User: An aspartate on one helix of my target, a DUF2913 family protein from Enterobacterales, sits cradled by the backbone of a nanobody loop. What does the site around it want from a binder?

Target: MTEQNDLFRLTYALETAKDMHWNYRLLSDREWSGRNAVALSAGVNGIYLSRANLDVAFDDSGRQINPLTARLTGNVAGVMKLFNRCGWQAEPESGASLPHQYSLMARQGVPGKGD

Starting nanobody: DVQLVESGGGLVQAGGSLRLSCAASGFKFSDYIMYWGRQAPGKGREWVSGITMRRGARYYASSVKGRFTISRDNAKNTLYLQMNNLKPEDTALYYCAPEDSEYSDSGKPPQYWGQGTQVTVSS

Structure prediction before any mutation:
Amino acid sequence: MTEQNDLFRLTYALETAKDMHWNYRLLSDREWSGRNAVALSAGVNGIYLSRANLDVAFDDSGRQINPLTARLTGNVAGVMKLFNRCGWQAEPESGASLPHQYSLMARQGVPGKGD
Amino acid sequence: DVQLVESGGGLVQAGGSLRLSCAASGFKFSDYIMYWGRQAPGKGREWVSGITMRRGARYYASSVKGRFTISRDNAKNTLYLQMNNLKPEDTALYYCAPEDSEYSDSGKPPQYWGQGTQVTVSS
Repeated sequence: MTEQNDLFRLTYALETAKDMHWNYRLLSDREWSGRNAVALSAGVNGIYLSRANLDVAFDDSGRQINPLTARLTGNVAGVMKLFNRCGWQAEPESGASLPHQYSLMARQGVPGKGD
Repeated sequence: DVQLVESGGGLVQAGGSLRLSCAASGFKFSDYIMYWGRQAPGKGREWVSGITMRRGARYYASSVKGRFTISRDNAKNTLYLQMNNLKPEDTALYYCAPEDSEYSDSGKPPQYWGQGTQVTVSS
């Protein structure tokens, strides 16, 4: 698992969360913001990503190259531990007043032996 | 109506190659992460490979990495899986699907999308 790329490890974490009965939604731009945005419930275990954000977050080799924002509700401490076990960290967004937004950052895998 | 039509499967000897296609219609294909899954007789579903919307970032199950290549053509609404150096363990019904289709703007649940295409690898 740790030898898989960043995208694979994120996908694995998301599928694991789904198996643990978390809601996972990959939201369109319309669902992410504006007057049709999906309302979040603090009492529901949920992971919400933006389709547009996720599409540009990775290079074609599956390595993270841009920031990725998640909205997390419910047992956030628990899902943050899951992400960590899969080589991802979720940090509350700096300066954000919104209680549900987190920056997802892949931990750098060990680059081969020479770098 | 939302449809996925998988094709390109068949009987092939070990070491051989096949190219699978998944023709999509009825939804905005370019907006979805797409993946190939497979199901062998008597086993649960296994994801095989996925590819992001427009950037084309890819992932592979470790059992197929280096042998399979996923690609997509958003202009043709088609997903592909090039399978090389096939092994008897690759025998399965292969299907394509969008990731996180429960909140799709398409209006149809993903379980009605396609029938799959059978790949049988003889030893």

Reply: Every structure and outcome here comes from computational prediction of the interface, and none is measured. Numbering runs sequentially along each chain, without an antibody scheme.

That aspartate is the target's Asp55, and the loop is CDR2. Nearby, the nanobody covers the target's hydrophobic Leu7, Phe8, Leu54 and Phe58. Each variant is made from and compared with the best design so far, the incumbent.

User: What does Y59R do in CDR2?

Reply: Computed binding goes down. The binder's Tyr59 rests against target Leu7 and Phe8, and with arginine the complex has no reliable placement. A charged group is probably a poor substitute for a ring on this greasy patch.

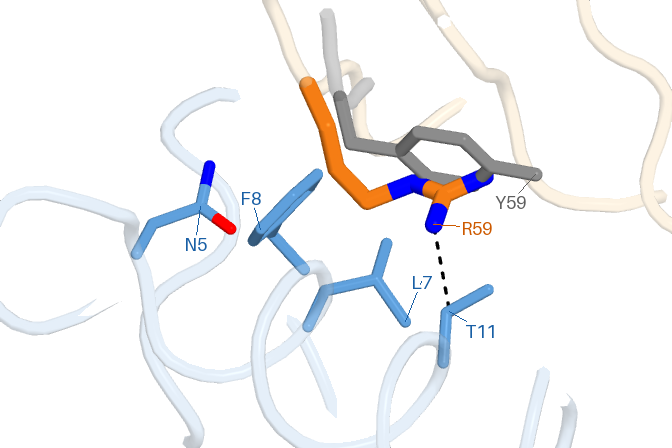
Y59R beside target Asn5, Leu7, Phe8 and Thr11, with the old side chain gray, the new one orange and target residues blue. These views use one predicted model apiece and draw its polar contacts as dashes; the text counts only contacts that most of the models share.

User: And Y32A in CDR1?

Reply: It is a predicted loss. The binder's Tyr32 only grazes target Arg51, yet the alanine variant docks uncertainly. So faint a contact doesn't explain the result.

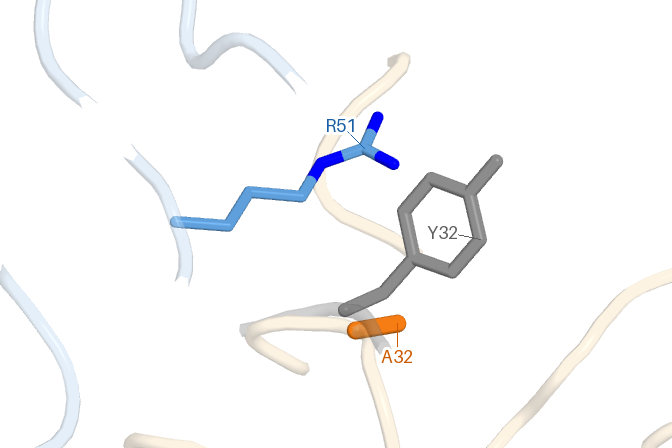
Y32A, laid onto the incumbent's pose, near target Arg51.

User: What about D31K next door?

Reply: That is predicted to diminish binding. The binder's Asp31 lies just within reach of target Arg51, so lysine may bring like charges together, though the variant's pose is too doubtful to confirm this.

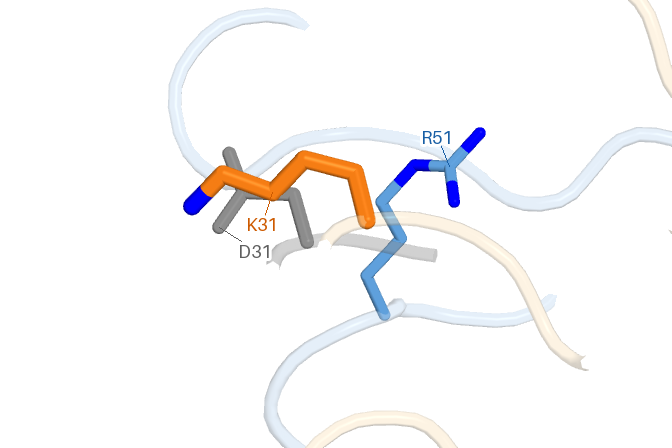
D31K near target Arg51.

User: How does M53T/G56Y fare?

Reply: It is a poorer predicted binder, with no settled pose. In CDR2, Met53 lies against target Arg51 and Asp55 and hydrogen-bonds to the latter through its backbone, while Gly56 brushes target Asp60. Lost packing or a crowded loop could be responsible, and the edits can't be separated.

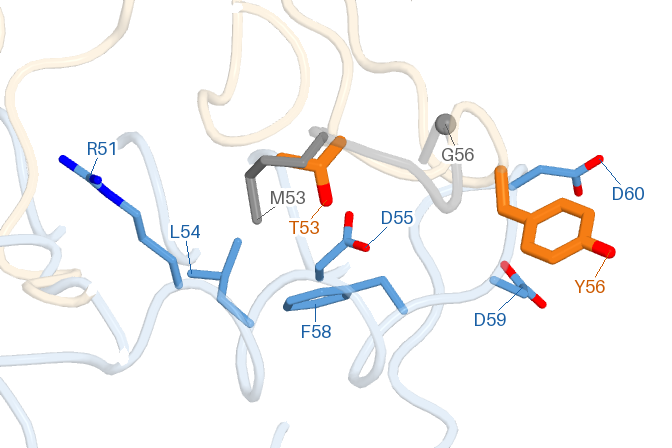
M53T/G56Y, overlaid on the incumbent's pose, with target Arg51, Leu54, Asp55, Phe58 and Asp60.

User: What happens with I33W?

Reply: Computed binding falls. Ile33 in CDR1 nestles against target Leu54, and the tryptophan variant can't be placed confidently. Both side chains are hydrophobic, which suggests a problem of size or shape.

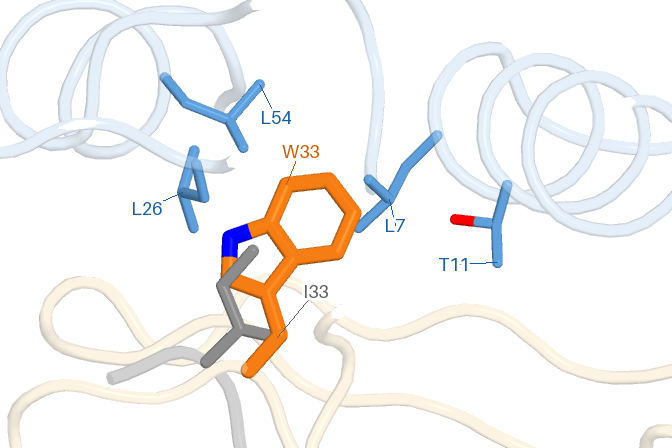
I33W among target Leu7, Thr11, Leu26 and Leu54.

User: And R58Q?

Reply: This is a predicted loss. The binder's Arg58 hydrogen-bonds to target Asn5 through its backbone, which glutamine could also do. The contacts leave it unclear why the docking becomes unreliable.

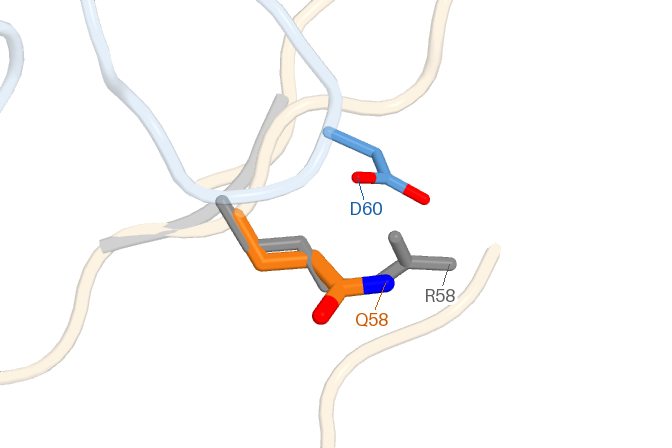
R58Q, laid onto the incumbent's pose, near target Asp60.

User: What about R54G/R58T?

Reply: Computed binding drops, and the pose is uncertain. Both binder arginines use their backbones, Arg54 bonding to target Asp55 and Arg58 to target Asn5. Glycine might loosen CDR2, but this variant isolates neither edit.

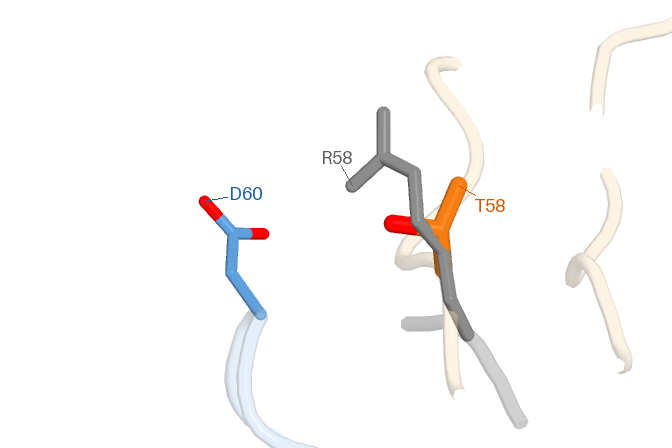
The R58T edit of R54G/R58T near target Asp60.

User: In CDR3, what does Y103W do?

Reply: It makes a poorer predicted binder. The binder's Tyr103 leans on target Arg25, and no dependable arrangement emerges with tryptophan. The larger ring may not fit there.

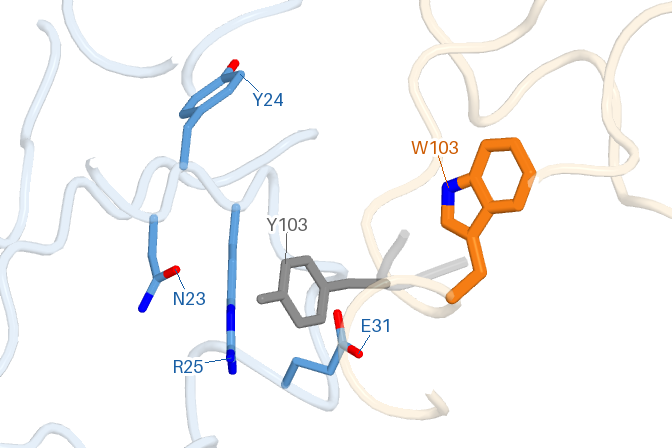
Y103W, overlaid on the incumbent's pose, with target Asn23, Tyr24, Arg25 and Glu31.

User: How about A57M?

Reply: It is predicted to diminish binding. The binder's Ala57 sets its methyl group against target Phe58. Methionine leaves the docking unresolved, perhaps because the space takes only a small side chain.

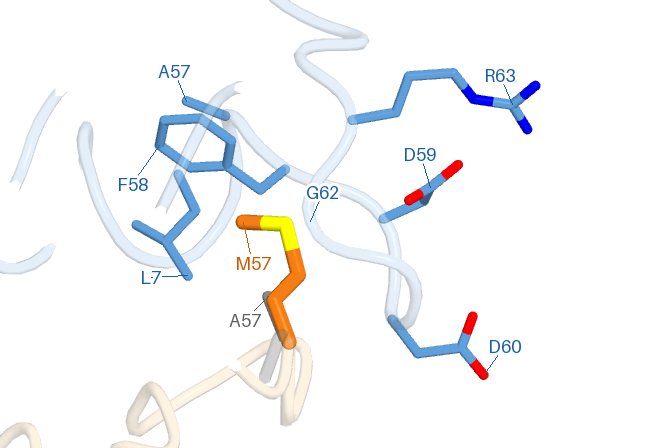
A57M, laid onto the incumbent's pose, near target Leu7, Phe58, Asp59 and Asp60.

User: And M53W?

Reply: Computed binding goes down, so the starting design remains the incumbent. The binder's Met53 fits along target Arg51 and Asp55, whereas tryptophan yields no trustworthy pose. A flexible, unbranched chain may suit this surface, which would also fit the earlier variant with threonine here.

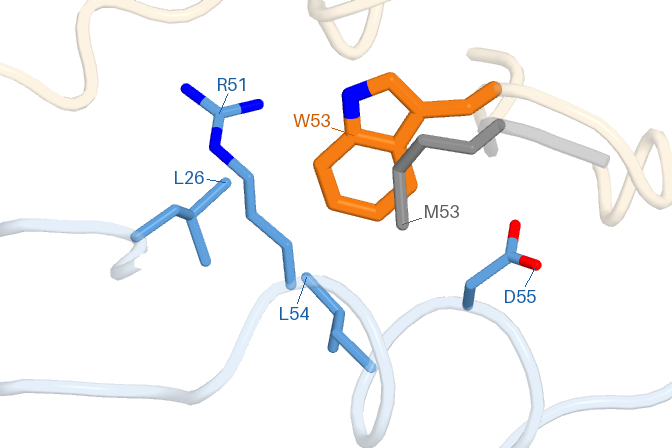
M53W among target Leu26, Arg51, Leu54 and Asp55.

User: What does E99M do?

Reply: It brings a large predicted gain and becomes the incumbent. Glu99 in CDR3 holds a negative charge close to the target's Glu15, while methionine packs against that same glutamate and target Thr11. The edit probably helps in two ways, relieving repulsion and laying a nonpolar chain along the helix.

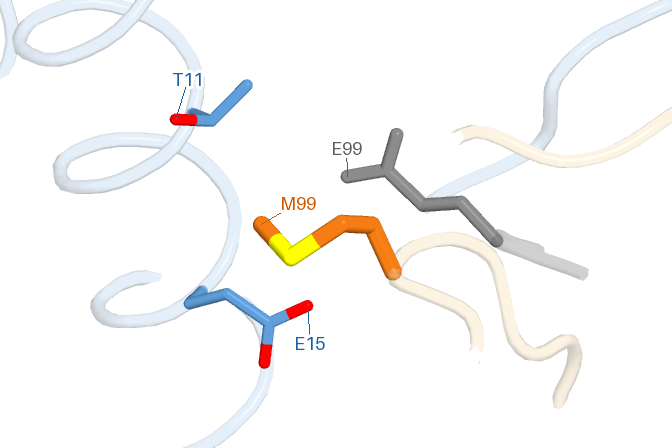
E99M beside target Thr11 and Glu15.

User: With that in place, what about R58T alone?

Reply: Predicted binding is essentially unchanged, and the edit isn't kept. Like arginine, threonine bonds through its backbone to target Asn5 and to the backbone of target Asp60. Elsewhere, the binder's Ser101 gains a hydrogen bond to the backbone of target Tyr24, without evident benefit. Arginine thus seems dispensable in this incumbent, although glutamine fares poorly in the starting design.

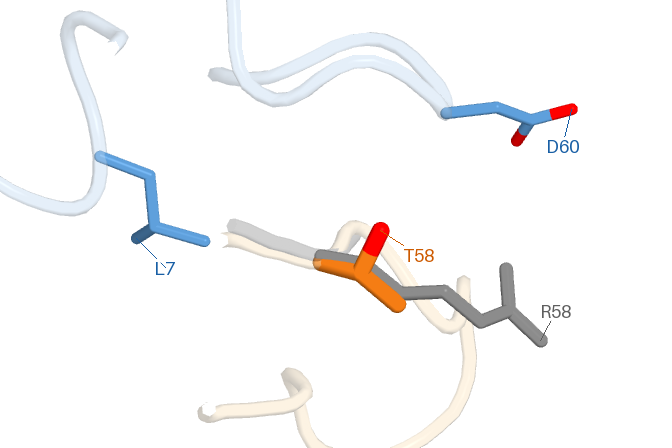
R58T near target Leu7 and Asp60.

User: How does D100S/S104N fare?

Reply: Computed binding goes up, and both edits join the incumbent. In CDR3, Asp100 rests against target Tyr24 and Leu26, whereas Ser100 makes backbone hydrogen bonds to target Lys18 and Tyr24. The neighbouring Ser101 also settles against that tyrosine. The binder's Ser104 has no steady partner, and Asn104 only skims Lys18. A smaller, neutral residue at 100 may let the loop sit closer, but neither edit can be credited alone.

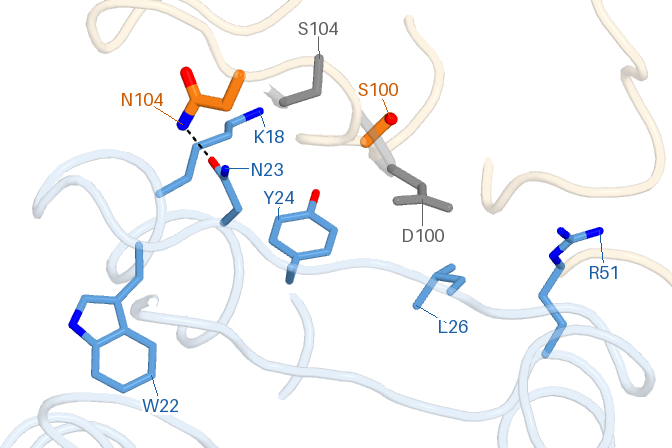
D100S/S104N with target Lys18, Trp22, Asn23, Tyr24, Leu26 and Arg51.

User: And R54K?

Reply: Computed binding holds about level, so the incumbent keeps Arg54. Lysine preserves the backbone hydrogen bond to target Asp55 as well as the positive charge, which plausibly makes the two interchangeable.

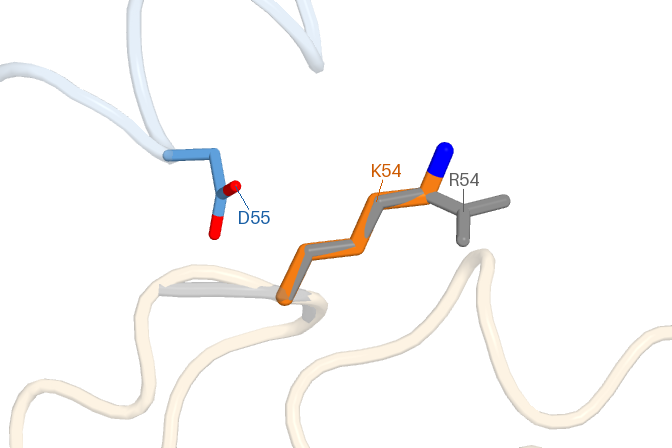
R54K beside target Asp55.

User: What about Y59K?

Reply: The predicted loss is large. The incumbent's Tyr59 covers target Leu7, Phe8 and Thr11, and with lysine no convincing complex forms. Together with Y59R, this suggests that the patch prefers a broad ring to a flexible, positive chain.

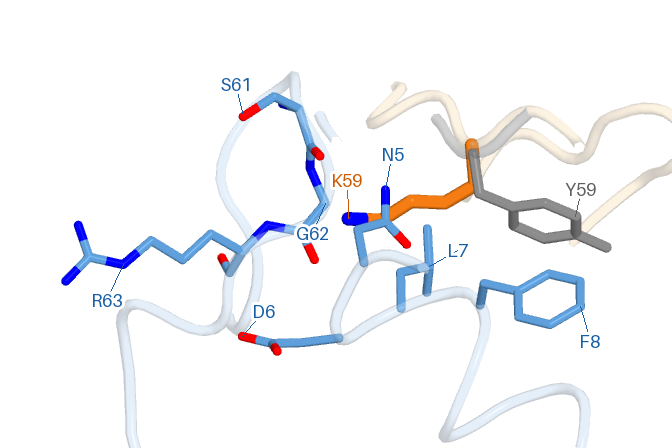
Y59K, overlaid on the incumbent's pose, near target Asn5, Leu7, Phe8 and Ser61.

User: What happens with P109D?

Reply: It is predicted to boost binding and is carried forward. Pro109 in CDR3 has no lasting contact with the target, but aspartate forms a salt bridge with target Lys18. That new charge pair is the likely reason.

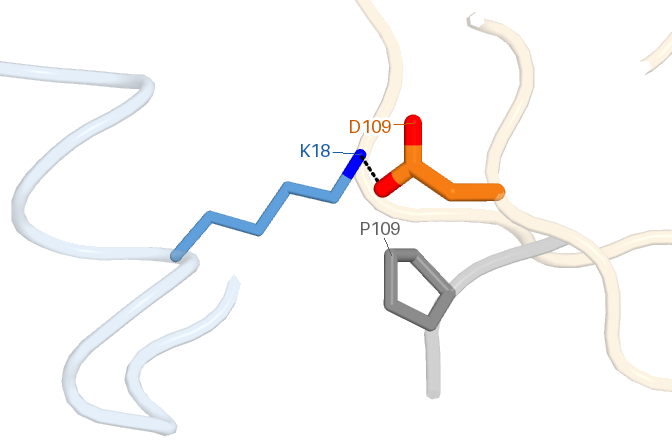
P109D beside target Lys18, with the old binder laid onto the new pose.

User: And R54P/R58T?

Reply: Computed binding falls steeply. The incumbent's backbone bonds to target Asp55 at Arg54, and to target Asn5 and Asp60 at Arg58, but the variant has no credible pose. Since R58T alone is neutral in an earlier incumbent, suspicion falls on proline, which has no backbone amide hydrogen to offer Asp55 and restricts the loop's shape.

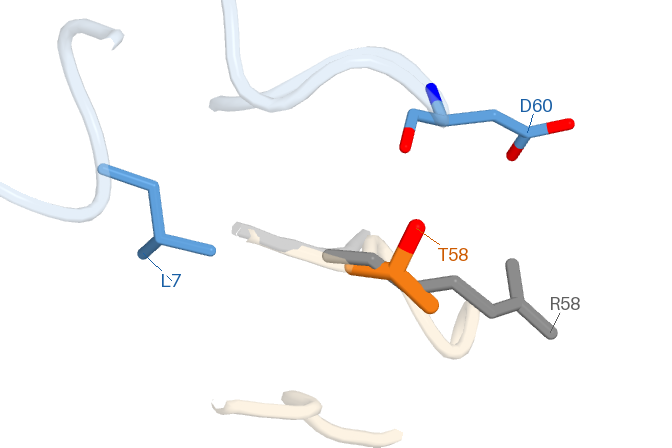
The R58T edit of R54P/R58T, laid onto the incumbent's pose, near target Leu7 and Asp60.

User: How does D31E/S101P do?

Reply: It is a far poorer predicted binder. The incumbent's Asp31 now has a salt bridge, packing and a backbone hydrogen bond with target Arg51, and glutamate retains them all. The binder's Ser101, however, touches target Asn23 and bonds to the backbone of target Tyr24, while Pro101 merely grazes target Lys18. The adjacent Ser100 also loses its bonds to Lys18 and Tyr24. This points to proline disturbing CDR3, though no variant isolates it.

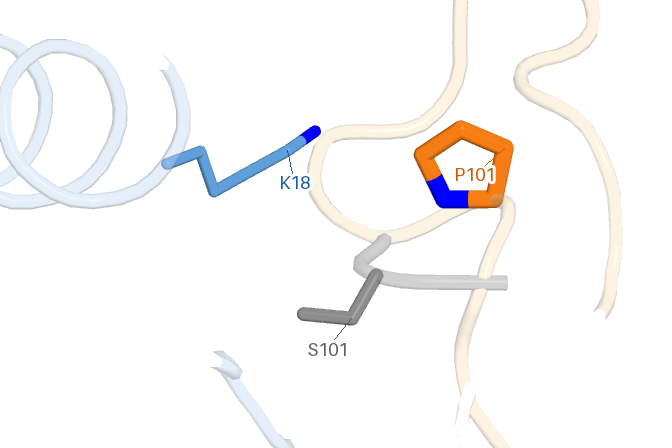
The S101P edit of D31E/S101P near target Lys18, with the old binder laid onto the new pose.

User: Which design comes out best overall?

Reply: The one carrying E99M/D100S/S104N/P109D, all in CDR3. It is a far better predicted binder than the start, with a confidently modelled interface.

Its sequence: DVQLVESGGGLVQAGGSLRLSCAASGFKFSDYIMYWGRQAPGKGREWVSGITMRRGARYYASSVKGRFTISRDNAKNTLYLQMNNLKPEDTALYYCAPMSSEYNDSGKDPQYWGQGTQVTVSS

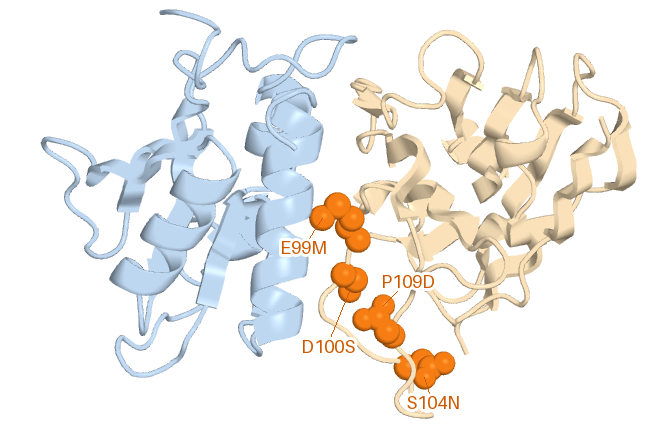
The whole final complex, with the target pale blue, the binder pale orange and side chains that differ from the start as orange spheres.

User: So what does this target want from a binder?

Reply: The predictions favor a CDR2 whose backbone grips target Asp55 from binder positions 53 to 55, and target Asn5 and Asp60 from position 58. Around it they favor side chains of matching size: an aromatic Tyr59 on target Leu7 and Phe8, a small Ala57 on target Phe58, Ile33 on target Leu54 and a flexible Met53 along target Arg51. The framework's Trp47 also covers target Phe8 and its helix, though no variant tests it.

In CDR3, they favor nonpolar Met99 beside target Thr11 and Glu15, and small polar residues at 100 and 101 that hydrogen-bond around target Tyr24. Acidic side chains at binder positions 31 and 109 complement target Arg51 and Lys18, respectively.

They disfavor an acid at binder position 99, positive charge at 31 or 59, extra bulk at 33, 53, 57 or 103, and alanine in place of Tyr32. Proline also looks unfavorable at 54 and 101, where the loops hydrogen-bond to the target.